# Problems at a Nanobody Interface with an AMP-Binding Enzyme

Target, AMP-binding enzyme from Actinomycetes, possibly one domain of it: MIIRGGENIYPKEIEDVLVGDPAVLEAAVIGVPDETWGEVVVAYVQPRPGRTVDPTALRELCAHSLTGFKRPTAFFVVEALAKNAVGKIDKVSLRAAHAELSARS

Starting nanobody: QVQLVESGGGLVQAGGSLRLSCAASRSDFIVLLMGWYRQAPGKQRELVADINRKGSTNYADSVKGRFTIARDNAKNTAYLQMNSLKPEDTAVYYCNAFLRGRDYLILWGQGTQVTVSS

Structure prediction before any mutation:
Amino acid sequence: MIIRGGENIYPKEIEDVLVGDPAVLEAAVIGVPDETWGEVVVAYVQPRPGRTVDPTALRELCAHSLTGFKRPTAFFVVEALAKNAVGKIDKVSLRAAHAELSARS
Amino acid sequence: QVQLVESGGGLVQAGGSLRLSCAASRSDFIVLLMGWYRQAPGKQRELVADINRKGSTNYADSVKGRFTIARDNAKNTAYLQMNSLKPEDTAVYYCNAFLRGRDYLILWGQGTQVTVSS
């Protein structure tokens, strides 16, 4: 659960919208710290092999399917999403990697 | 689509030097962060060095004073100068880049073998 401006946001609702794009293999939606909103929503998206993900198309899909405060503020296209020991996307590691990336970039 | 083009690497005797390079294939992306990770057989991939757009560098303790990372913003290219190489530096070295176009892109190179013989 992500809390943005006091509103509850459930990553799976957004992930289900994103995987509706035929170019998307998997998506991981996380909350990241924001000075204004407490948290904001970002999406990490892995394309299917040989496919290219278009973030403009993903933004349009989110605009059609989701209330504005639930929409990701940024999309990160990655080659792979790390998995934990049980084979699920490791969002703990993803949030830590995002924080480190933001601090360094 | 943008790719990372890696070069350098190979076999060198201990005490020797090598220079790796990594270039983003398109100039319409901004390289926010670029660097190298390495992975030896049976070990996890570890950060070696990176450099951000402002030129701020970060090095693993094991390579400080021996390796130098630099970037050429005009060519969207980073260079890793590896001096005083040791057998424990033997690994596959992977370029990694964080790019910004319309949105964000995180890329890995295919990897370059570096082998340091004693």
């Amino acid at each position: 659960m992500i809390i943005r401006g006091g509103e509850n946001i459930y990553p799976k609702e957004i992930e289900d919208v994103l995987v509706g794009d035929p170019a998307v293999l998997e998506a991981a939606v996380i909350g990241v710290p924001d000075e204004t909103w407490g948290e904001v929503v970002v999406a990490y998206v892995q394309p299917r092999p040989g496919r290219t993900v278009d973030p403009t198309a993903l933004r349009e899909l989110c605009a059609h399917s989701l209330t504005g405060f639930k929409r990701p503020t940024a999309f990160f296209v990655v080659e792979a999403l790390a998995k934990n020991a049980v084979g699920k996307i490791d969002k703990v590691s993803l949030r830590a990697a995002h924080a480190e990336l933001s601090a360094r970039s | 689509q943008v790719q990372l083009v890696e070069s350098g690497g190979g076999l060198v005797q201990a005490g020797g030097s090598l220079r790796l390079s990594c270039a983003a294939s398109r100039s319409d992306f901004i390289v926010l962060l670029m660097g190298w990770y390495r992975q030896a057989p049976g070990k996890q991939r570890e950060l070696v060095a990176d450099i951000n757009r402002k030129g701020s560098t970060n090095y693993a303790d094991s390579v400080k004073g021996r390796f130098t990372i630099a970037r050429d913003n005009a060519k969207n290219t980073a260079y890793l100068q590896m001096n005083s190489l040791k057998p424990e530096d033997t690994a596959v070295y992977y370029c990694n880049a964080f790019l910004r176009g319309r949105d964000y892109l995180i890329l890995w190179g295919q990897g370059t073998q570096v082998t340091v013989s004693s």

Enzymes of this family use ATP to activate carboxylic acids. Both chains are numbered sequentially as shown, so the nanobody numbers follow no antibody scheme. Structures and effects alike are computed from modelled interfaces, and no experiment has tested them.

The site on the target combines two kinds of surface. One is a largely hydrophobic strand, Ala74 to Val77, continuing into a loop with Val78 and Glu79; Pro55 and Arg59 lie nearby on a helix. The other is a helix near the end of the chain, carrying Leu101 and the positively charged Arg104, with Ser105 just beyond. In the starting model, the nanobody's CDR3 lies along the strand, while CDR1 and CDR2 approach Arg104.

Each mutant below is compared with the parent sequence, meaning the best design so far. Its mutations are kept only if it ranks better.

## CDR3 along the strand

Problem 1. The mutant carries Y104R + L107Y, both in CDR3. What happens to predicted binding?

Solution. Predicted binding is greatly reduced, and the parent sequence stands. In the parent, the Tyr104 side chain rests against target Ala74 and Phe76, while its backbone hydrogen-bonds with the backbones of Phe75 and Val77. Leu107 has only slight contact with Glu79. The mutant has no reliable modelled placement, so its new contacts cannot be read. A likely reason is that Arg104 brings a charge to a hydrophobic patch, though the pair does not show how much L107Y contributes.

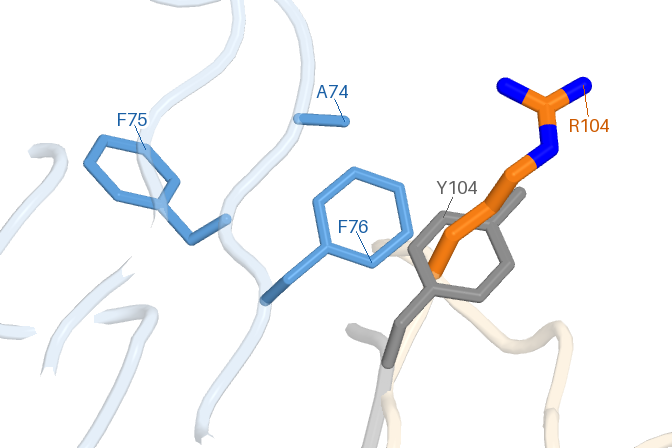
Y104R in close-up, with the old side chain in gray, the new one in orange and target residues Ala74, Phe75 and Phe76 in blue. Dashes in these pictures mark polar contacts in a single prediction; only those that persist from model to model count as bonds in the text.

Problem 2. Now take F98L + G101S, again in CDR3. Is the mutant better or worse than its parent?

Solution. It ranks better, and both mutations are carried forward. Phe98 touches target Phe76, Leu101 and Ser105; Leu98 keeps the first two and loses Ser105. Residue 101 has no steady contact with the target as either glycine or serine. The contacts do not explain the gain, and the two mutations are not tested apart. Leucine is at least still hydrophobic, which presumably suits Phe76 and Leu101.

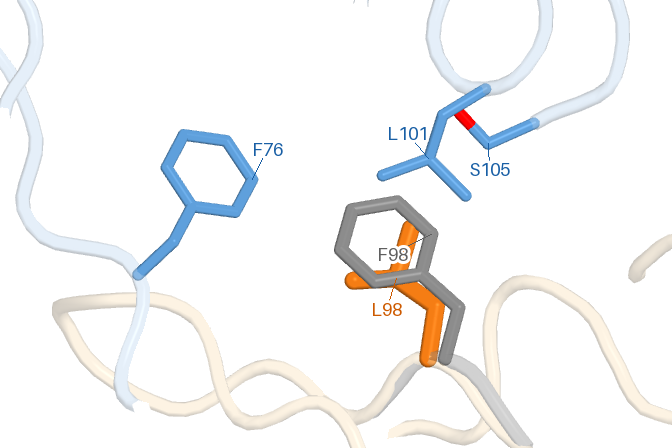
F98L in close-up, with target residues Phe76, Leu101 and Ser105.

Problem 3. Two neighbors in CDR3 change together: L105R + I106V. How does the mutant rank?

Solution. It ranks far worse and is set aside. In the parent sequence, Leu105 lies against target Val77. Ile106 shares backbone hydrogen bonds with Val77 and places its side chain on Val78. The model finds no dependable arrangement for the mutant. The charge of Arg105 beside a hydrophobic valine is the probable main fault, since I106V is a mild change, but the pair leaves this unproven.

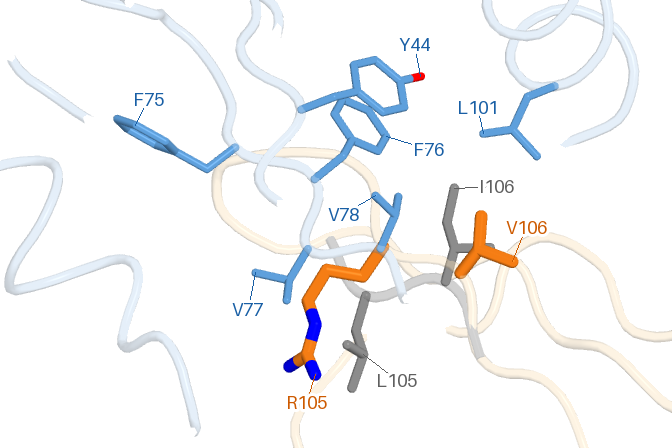
L105R and I106V laid onto the earlier design's pose, with target residues Tyr44, Phe75, Phe76, Val77, Val78 and Leu101.

## The three loops around the target's arginines

Problem 4. L33F in CDR1 is combined with D103N in CDR3. Does predicted affinity rise or fall?

Solution. Predicted affinity falls sharply, so neither mutation is kept. Leu33 sits against target Arg104. Asp103 does more: it forms a salt bridge with Arg59, its side chain hydrogen-bonds to the backbone of Phe75, and it touches Pro55 and Phe75. The mutant's own pose is too uncertain to interpret. Asparagine is neutral and cannot form the salt bridge, which may account for much of the loss; the share due to L33F is unknown.

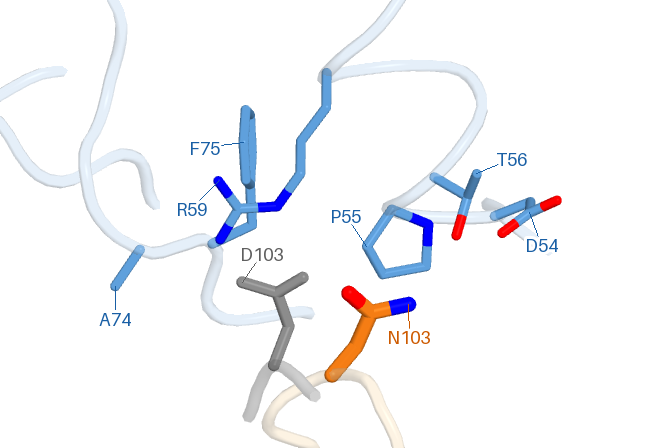
D103N laid onto the earlier design's pose, with target residues Asp54, Pro55, Thr56, Arg59, Ala74 and Phe75.

Problem 5. The next mutant has N52Q in CDR2 and L105M in CDR3, written N52Q + L105M. Both swaps look conservative. What is the computed effect?

Solution. The mutant is computed to be strongly unfavorable, and the parent sequence is unchanged. The Asn52 side chain hydrogen-bonds to the backbone of target Arg104, and Leu105 rests on Val77. Neither replacement can be placed with confidence. Glutamine has the same amide group on a longer side chain, so it may fit the Arg104 site less well. The effect of methionine cannot be separated.

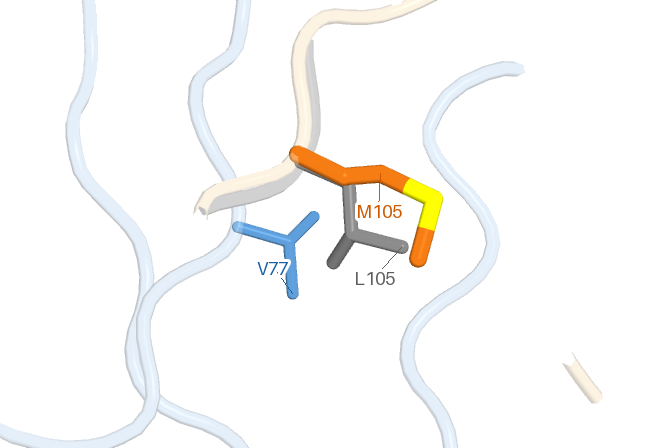
L105M laid onto the earlier design's pose, with target residue Val77.

Problem 6. Residue 52 changes again, this time in N52I + R102F, spanning CDR2 and CDR3. Is this mutant favorable?

Solution. No: predicted binding is much reduced, and the parent sequence remains. Asn52 again loses the side chain that bonds to the backbone of target Arg104, and isoleucine has no polar group to replace it, a plausible cause of the drop. Arg102 lies near target Arg59, which has the same charge. Removing that apparent clash does not rescue the mutant, whose modelled position is unreliable.

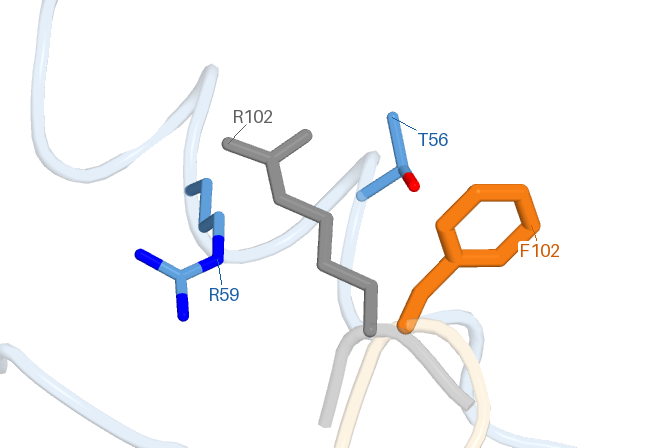
R102F laid onto the earlier design's pose, with target residues Thr56 and Arg59.

## CDR3 side chains and their CDR2 neighbor

Problem 7. Consider R102Q + I106V, both in CDR3. Which way does the ranking move?

Solution. The mutant ranks worse, and its mutations are dropped. Gln102 makes only marginal contact with target Thr56 and Arg59. Val106 keeps both the backbone bonds with Val77 and the contact with Val78. With so little visibly lost, the contacts do not really explain the decline. The smaller valine may fill its space less well, but that is only an inference.

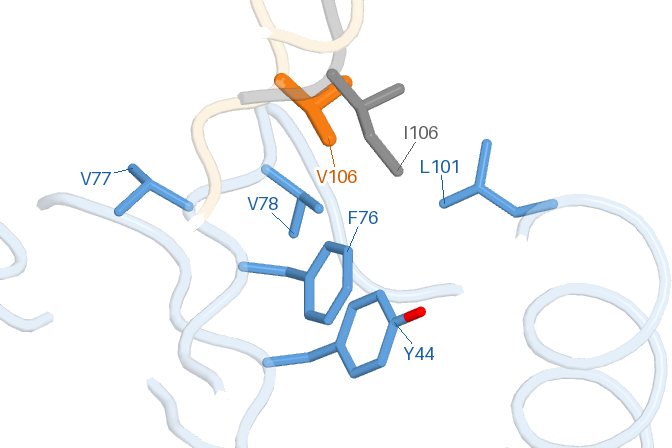
I106V in close-up, with target residues Tyr44, Phe76, Val77, Val78 and Leu101.

Problem 8. In L98I + Y104F, two CDR3 residues that face the target are exchanged for close relatives. What follows?

Solution. Predicted binding is reduced, and the parent sequence keeps Leu98 and Tyr104. Ile98 still touches target Leu101 but loses Phe76. Phe104 retains the backbone bonds with Phe75 and Val77 and the contact with Phe76, but not the one with Ala74. Elsewhere, the nanobody's Arg102 now lies against Arg59, and the backbone of Trp108 bonds to Glu79. The lost hydrophobic contacts seem to outweigh these gains, with the blame undivided between the two mutations.

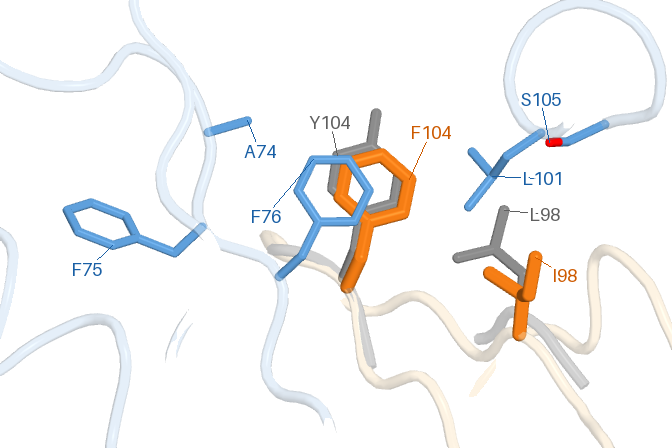
L98I and Y104F in close-up, with target residues Ala74, Phe75, Phe76, Leu101 and Ser105.

Problem 9. S56R in CDR2 joins L98Y in CDR3. How does S56R + L98Y compare with the parent sequence?

Solution. Its predicted affinity is far lower, and it is rejected. Ser56 hydrogen-bonds to target Arg104 through both its backbone and its side chain, whereas Arg56 has no steady contact. Tyr98 keeps Leu101 but loses Phe76, and the nanobody's Leu33 comes away from Arg104. Placing a positive side chain near the positive Arg104 probably causes repulsion, although L98Y may also contribute.

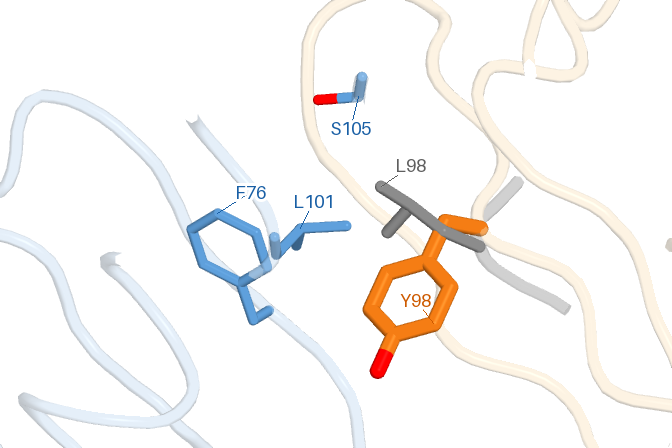
L98Y in close-up, with target residues Phe76, Leu101 and Ser105.

## CDR1 and the far end of CDR3

Problem 10. V31L in CDR1 is paired with I106Y in CDR3. Does V31L + I106Y change the ranking?

Solution. Predicted binding is essentially unchanged, so the parent sequence is retained. Residue 31 has no steady target contact before or after. Tyr106 preserves the backbone bonds with Val77 and the contact with Val78, and also reaches Leu101; the nanobody's Leu32 now meets Ser105. These additions bring no predicted benefit, and the contacts do not say why.

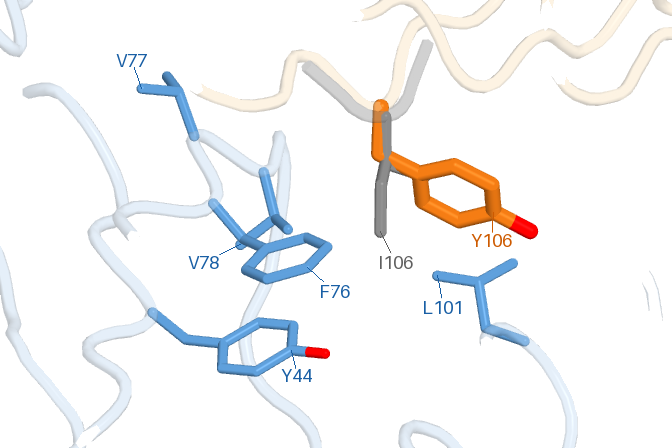
I106Y in close-up, with target residues Tyr44, Phe76, Val77, Val78 and Leu101.

Problem 11. A single mutation, R102W, replaces a charged CDR3 side chain with a large aromatic one. Is it favorable?

Solution. It is computed to be unfavorable, and Arg102 stays. Arg102 sits close to the like-charged Arg59 of the target, while Trp102 settles against Thr56 instead. Judged by charge alone, the swap might be expected to help, so the contacts leave this result unexplained. Because the mutation is tested alone, the predicted loss belongs to it.

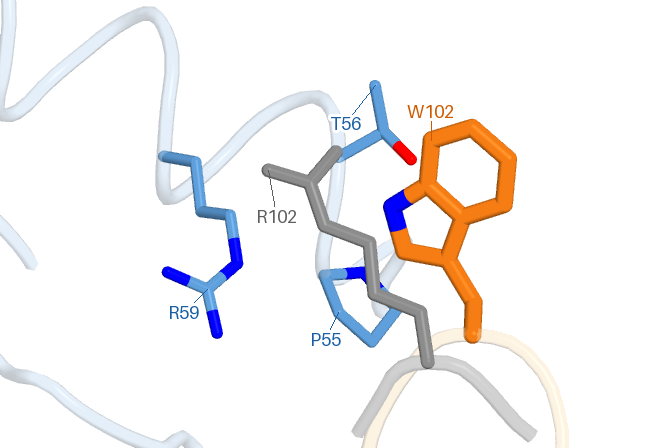
R102W in close-up, with target residues Pro55, Thr56 and Arg59.

Problem 12. L33T in CDR1 and L107P in CDR3 are introduced together as L33T + L107P. What is the outcome?

Solution. The mutant ranks far below its parent, and neither mutation is adopted. Leu33 rests on target Arg104, and Leu107 only grazes Glu79. No trustworthy pose emerges for the mutant. Threonine is smaller and more polar than leucine, so it may cover Arg104 less well; proline could also be responsible.

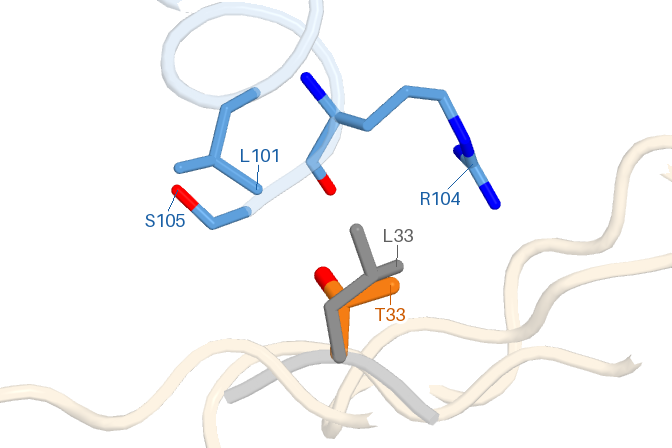
L33T laid onto the earlier design's pose, with target residues Leu101, Arg104 and Ser105.

Problem 13. L105I + I106A alters adjacent CDR3 positions. Does the mutant hold its rank?

Solution. It does not: predicted binding drops heavily, and the parent sequence continues. Leu105 contacts target Val77, and Ile106 adds contact with Val78 to its backbone bonds with Val77. The mutant's placement is not well determined. Alanine is much smaller than isoleucine and probably gives up contact with Val78, but the role of L105I remains open.

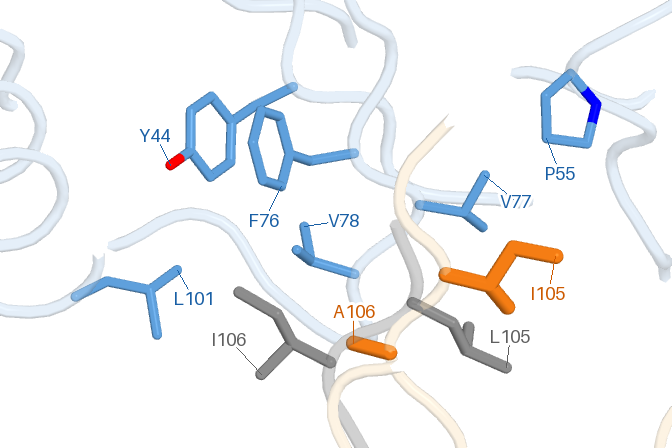
L105I and I106A in close-up, with target residues Tyr44, Pro55, Phe76, Val77, Val78 and Leu101.

## The end helix and the edge of the strand

Problem 14. D50N, in CDR2, removes a charge and almost nothing else. What does it do to predicted affinity?

Solution. Predicted affinity falls steeply, and Asp50 is retained. Asp50 forms a salt bridge with target Arg104. Asparagine is nearly the same size but neutral, so the lost charge pairing is the likely cause. No second mutation clouds the result, though the mutant's pose is itself uncertain.

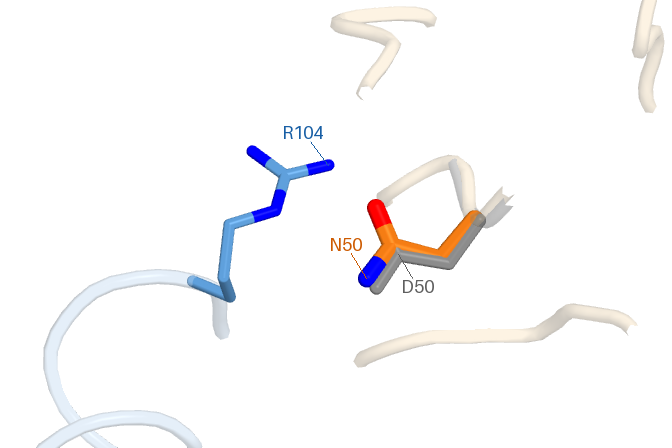
D50N laid onto the earlier design's pose, with target residue Arg104.

Problem 15. R100K exchanges one positive CDR3 side chain for another. Does it matter?

Solution. It ranks better, and Lys100 joins the parent sequence. Neither arginine nor lysine has a steady contact with the target here. The mutation is alone, so the predicted gain is its own, but the contacts offer no explanation.

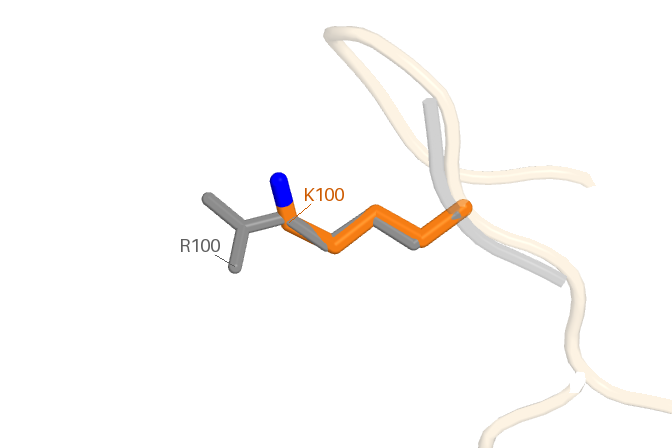
R100K in close-up, with no target residue close enough to be drawn.

Problem 16. L33I makes a subtle change in CDR1, between two side chains of equal size. Where does the mutant rank?

Solution. Above its parent: predicted binding is improved, and Ile33 is carried forward. Leu33 touches target Arg104; Ile33 does so too and also reaches Ser105. The differently branched side chain perhaps fits this corner more closely.

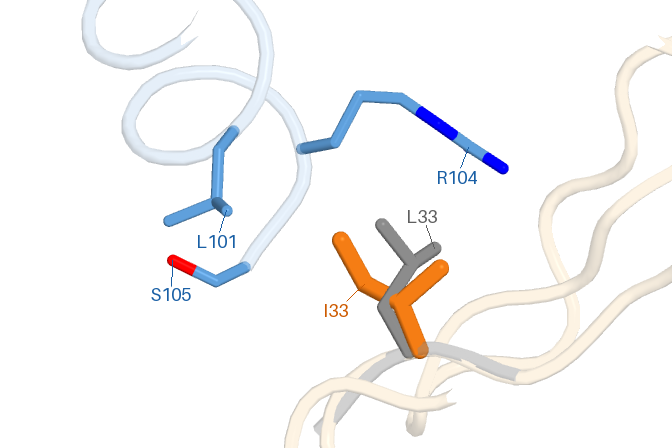
L33I in close-up, with target residues Leu101, Arg104 and Ser105.

Problem 17. N58K in CDR2 is combined with L105F in CDR3. What is the effect of N58K + L105F?

Solution. Predicted affinity is higher, and both mutations enter the parent sequence. Asn58 has little contact with target Arg104, whereas Lys58 lies against it and forms a salt bridge with Glu100. Phe105 keeps Val77 and adds Pro55. The new charge pairing and the larger hydrophobic surface both plausibly help, but their shares are not separated.

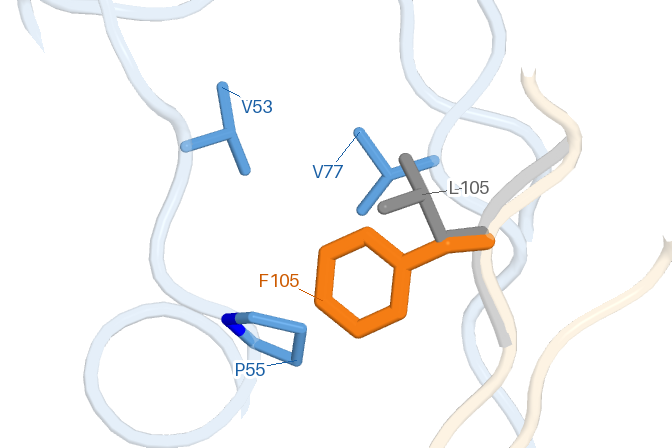
L105F in close-up, with target residues Val53, Pro55 and Val77.

## The final complex

The last parent sequence is the best design overall and ranks far better than the start. It carries L33I, N58K, F98L, R100K, G101S and L105F.

Final nanobody: QVQLVESGGGLVQAGGSLRLSCAASRSDFIVLIMGWYRQAPGKQRELVADINRKGSTKYADSVKGRFTIARDNAKNTAYLQMNSLKPEDTAVYYCNALLKSRDYFILWGQGTQVTVSS

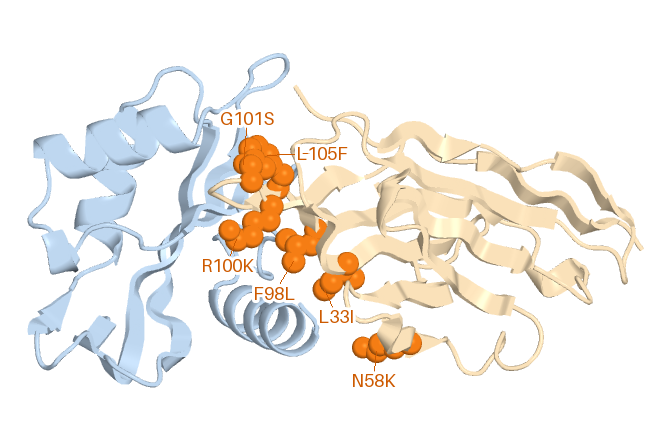
The whole final complex, with the target in pale blue, the nanobody in pale orange and the side chains that differ from the start as orange spheres.

## What this target wants from a binder

The predictions favor a binder that answers two demands: charge and hydrogen bonding at the end helix, and hydrophobic contact along the strand.

At the end helix, position 50 needs a negative side chain for target Arg104; this is the clearest lesson, because D50N fails alone. Position 52 appears to need asparagine, as both glutamine and isoleucine appear in failing pairs. Small, polar Ser56 is favored over arginine, again from a pair. Lysine at 58 can reach Glu100, though its benefit is entangled with that of Phe105. At 33, isoleucine beats leucine in a clean test, while phenylalanine and threonine occur only in losing pairs.

Along the strand, Asp103 appears valuable for its salt bridge with Arg59. Tyr104 is best kept, since arginine and even phenylalanine accompany losses. Position 105 favors a hydrophobic side chain, with phenylalanine in the best design, and arginine looks like a poor choice. Isoleucine suits 106: pairs containing valine or alanine do worse, and the one with tyrosine merely breaks even. Leucine at 98 is preferred in the combinations tried over phenylalanine, isoleucine and tyrosine.

Two preferences rest on prediction without a contact to explain them: Arg102 over tryptophan, despite nearby Arg59, and Lys100 over arginine. What to avoid is plainer: losing the negative charge at 50, adding positive charge beside Arg104 at 56, or putting charge against the hydrophobic strand. Extra contacts alone are no guarantee of a better predicted binder.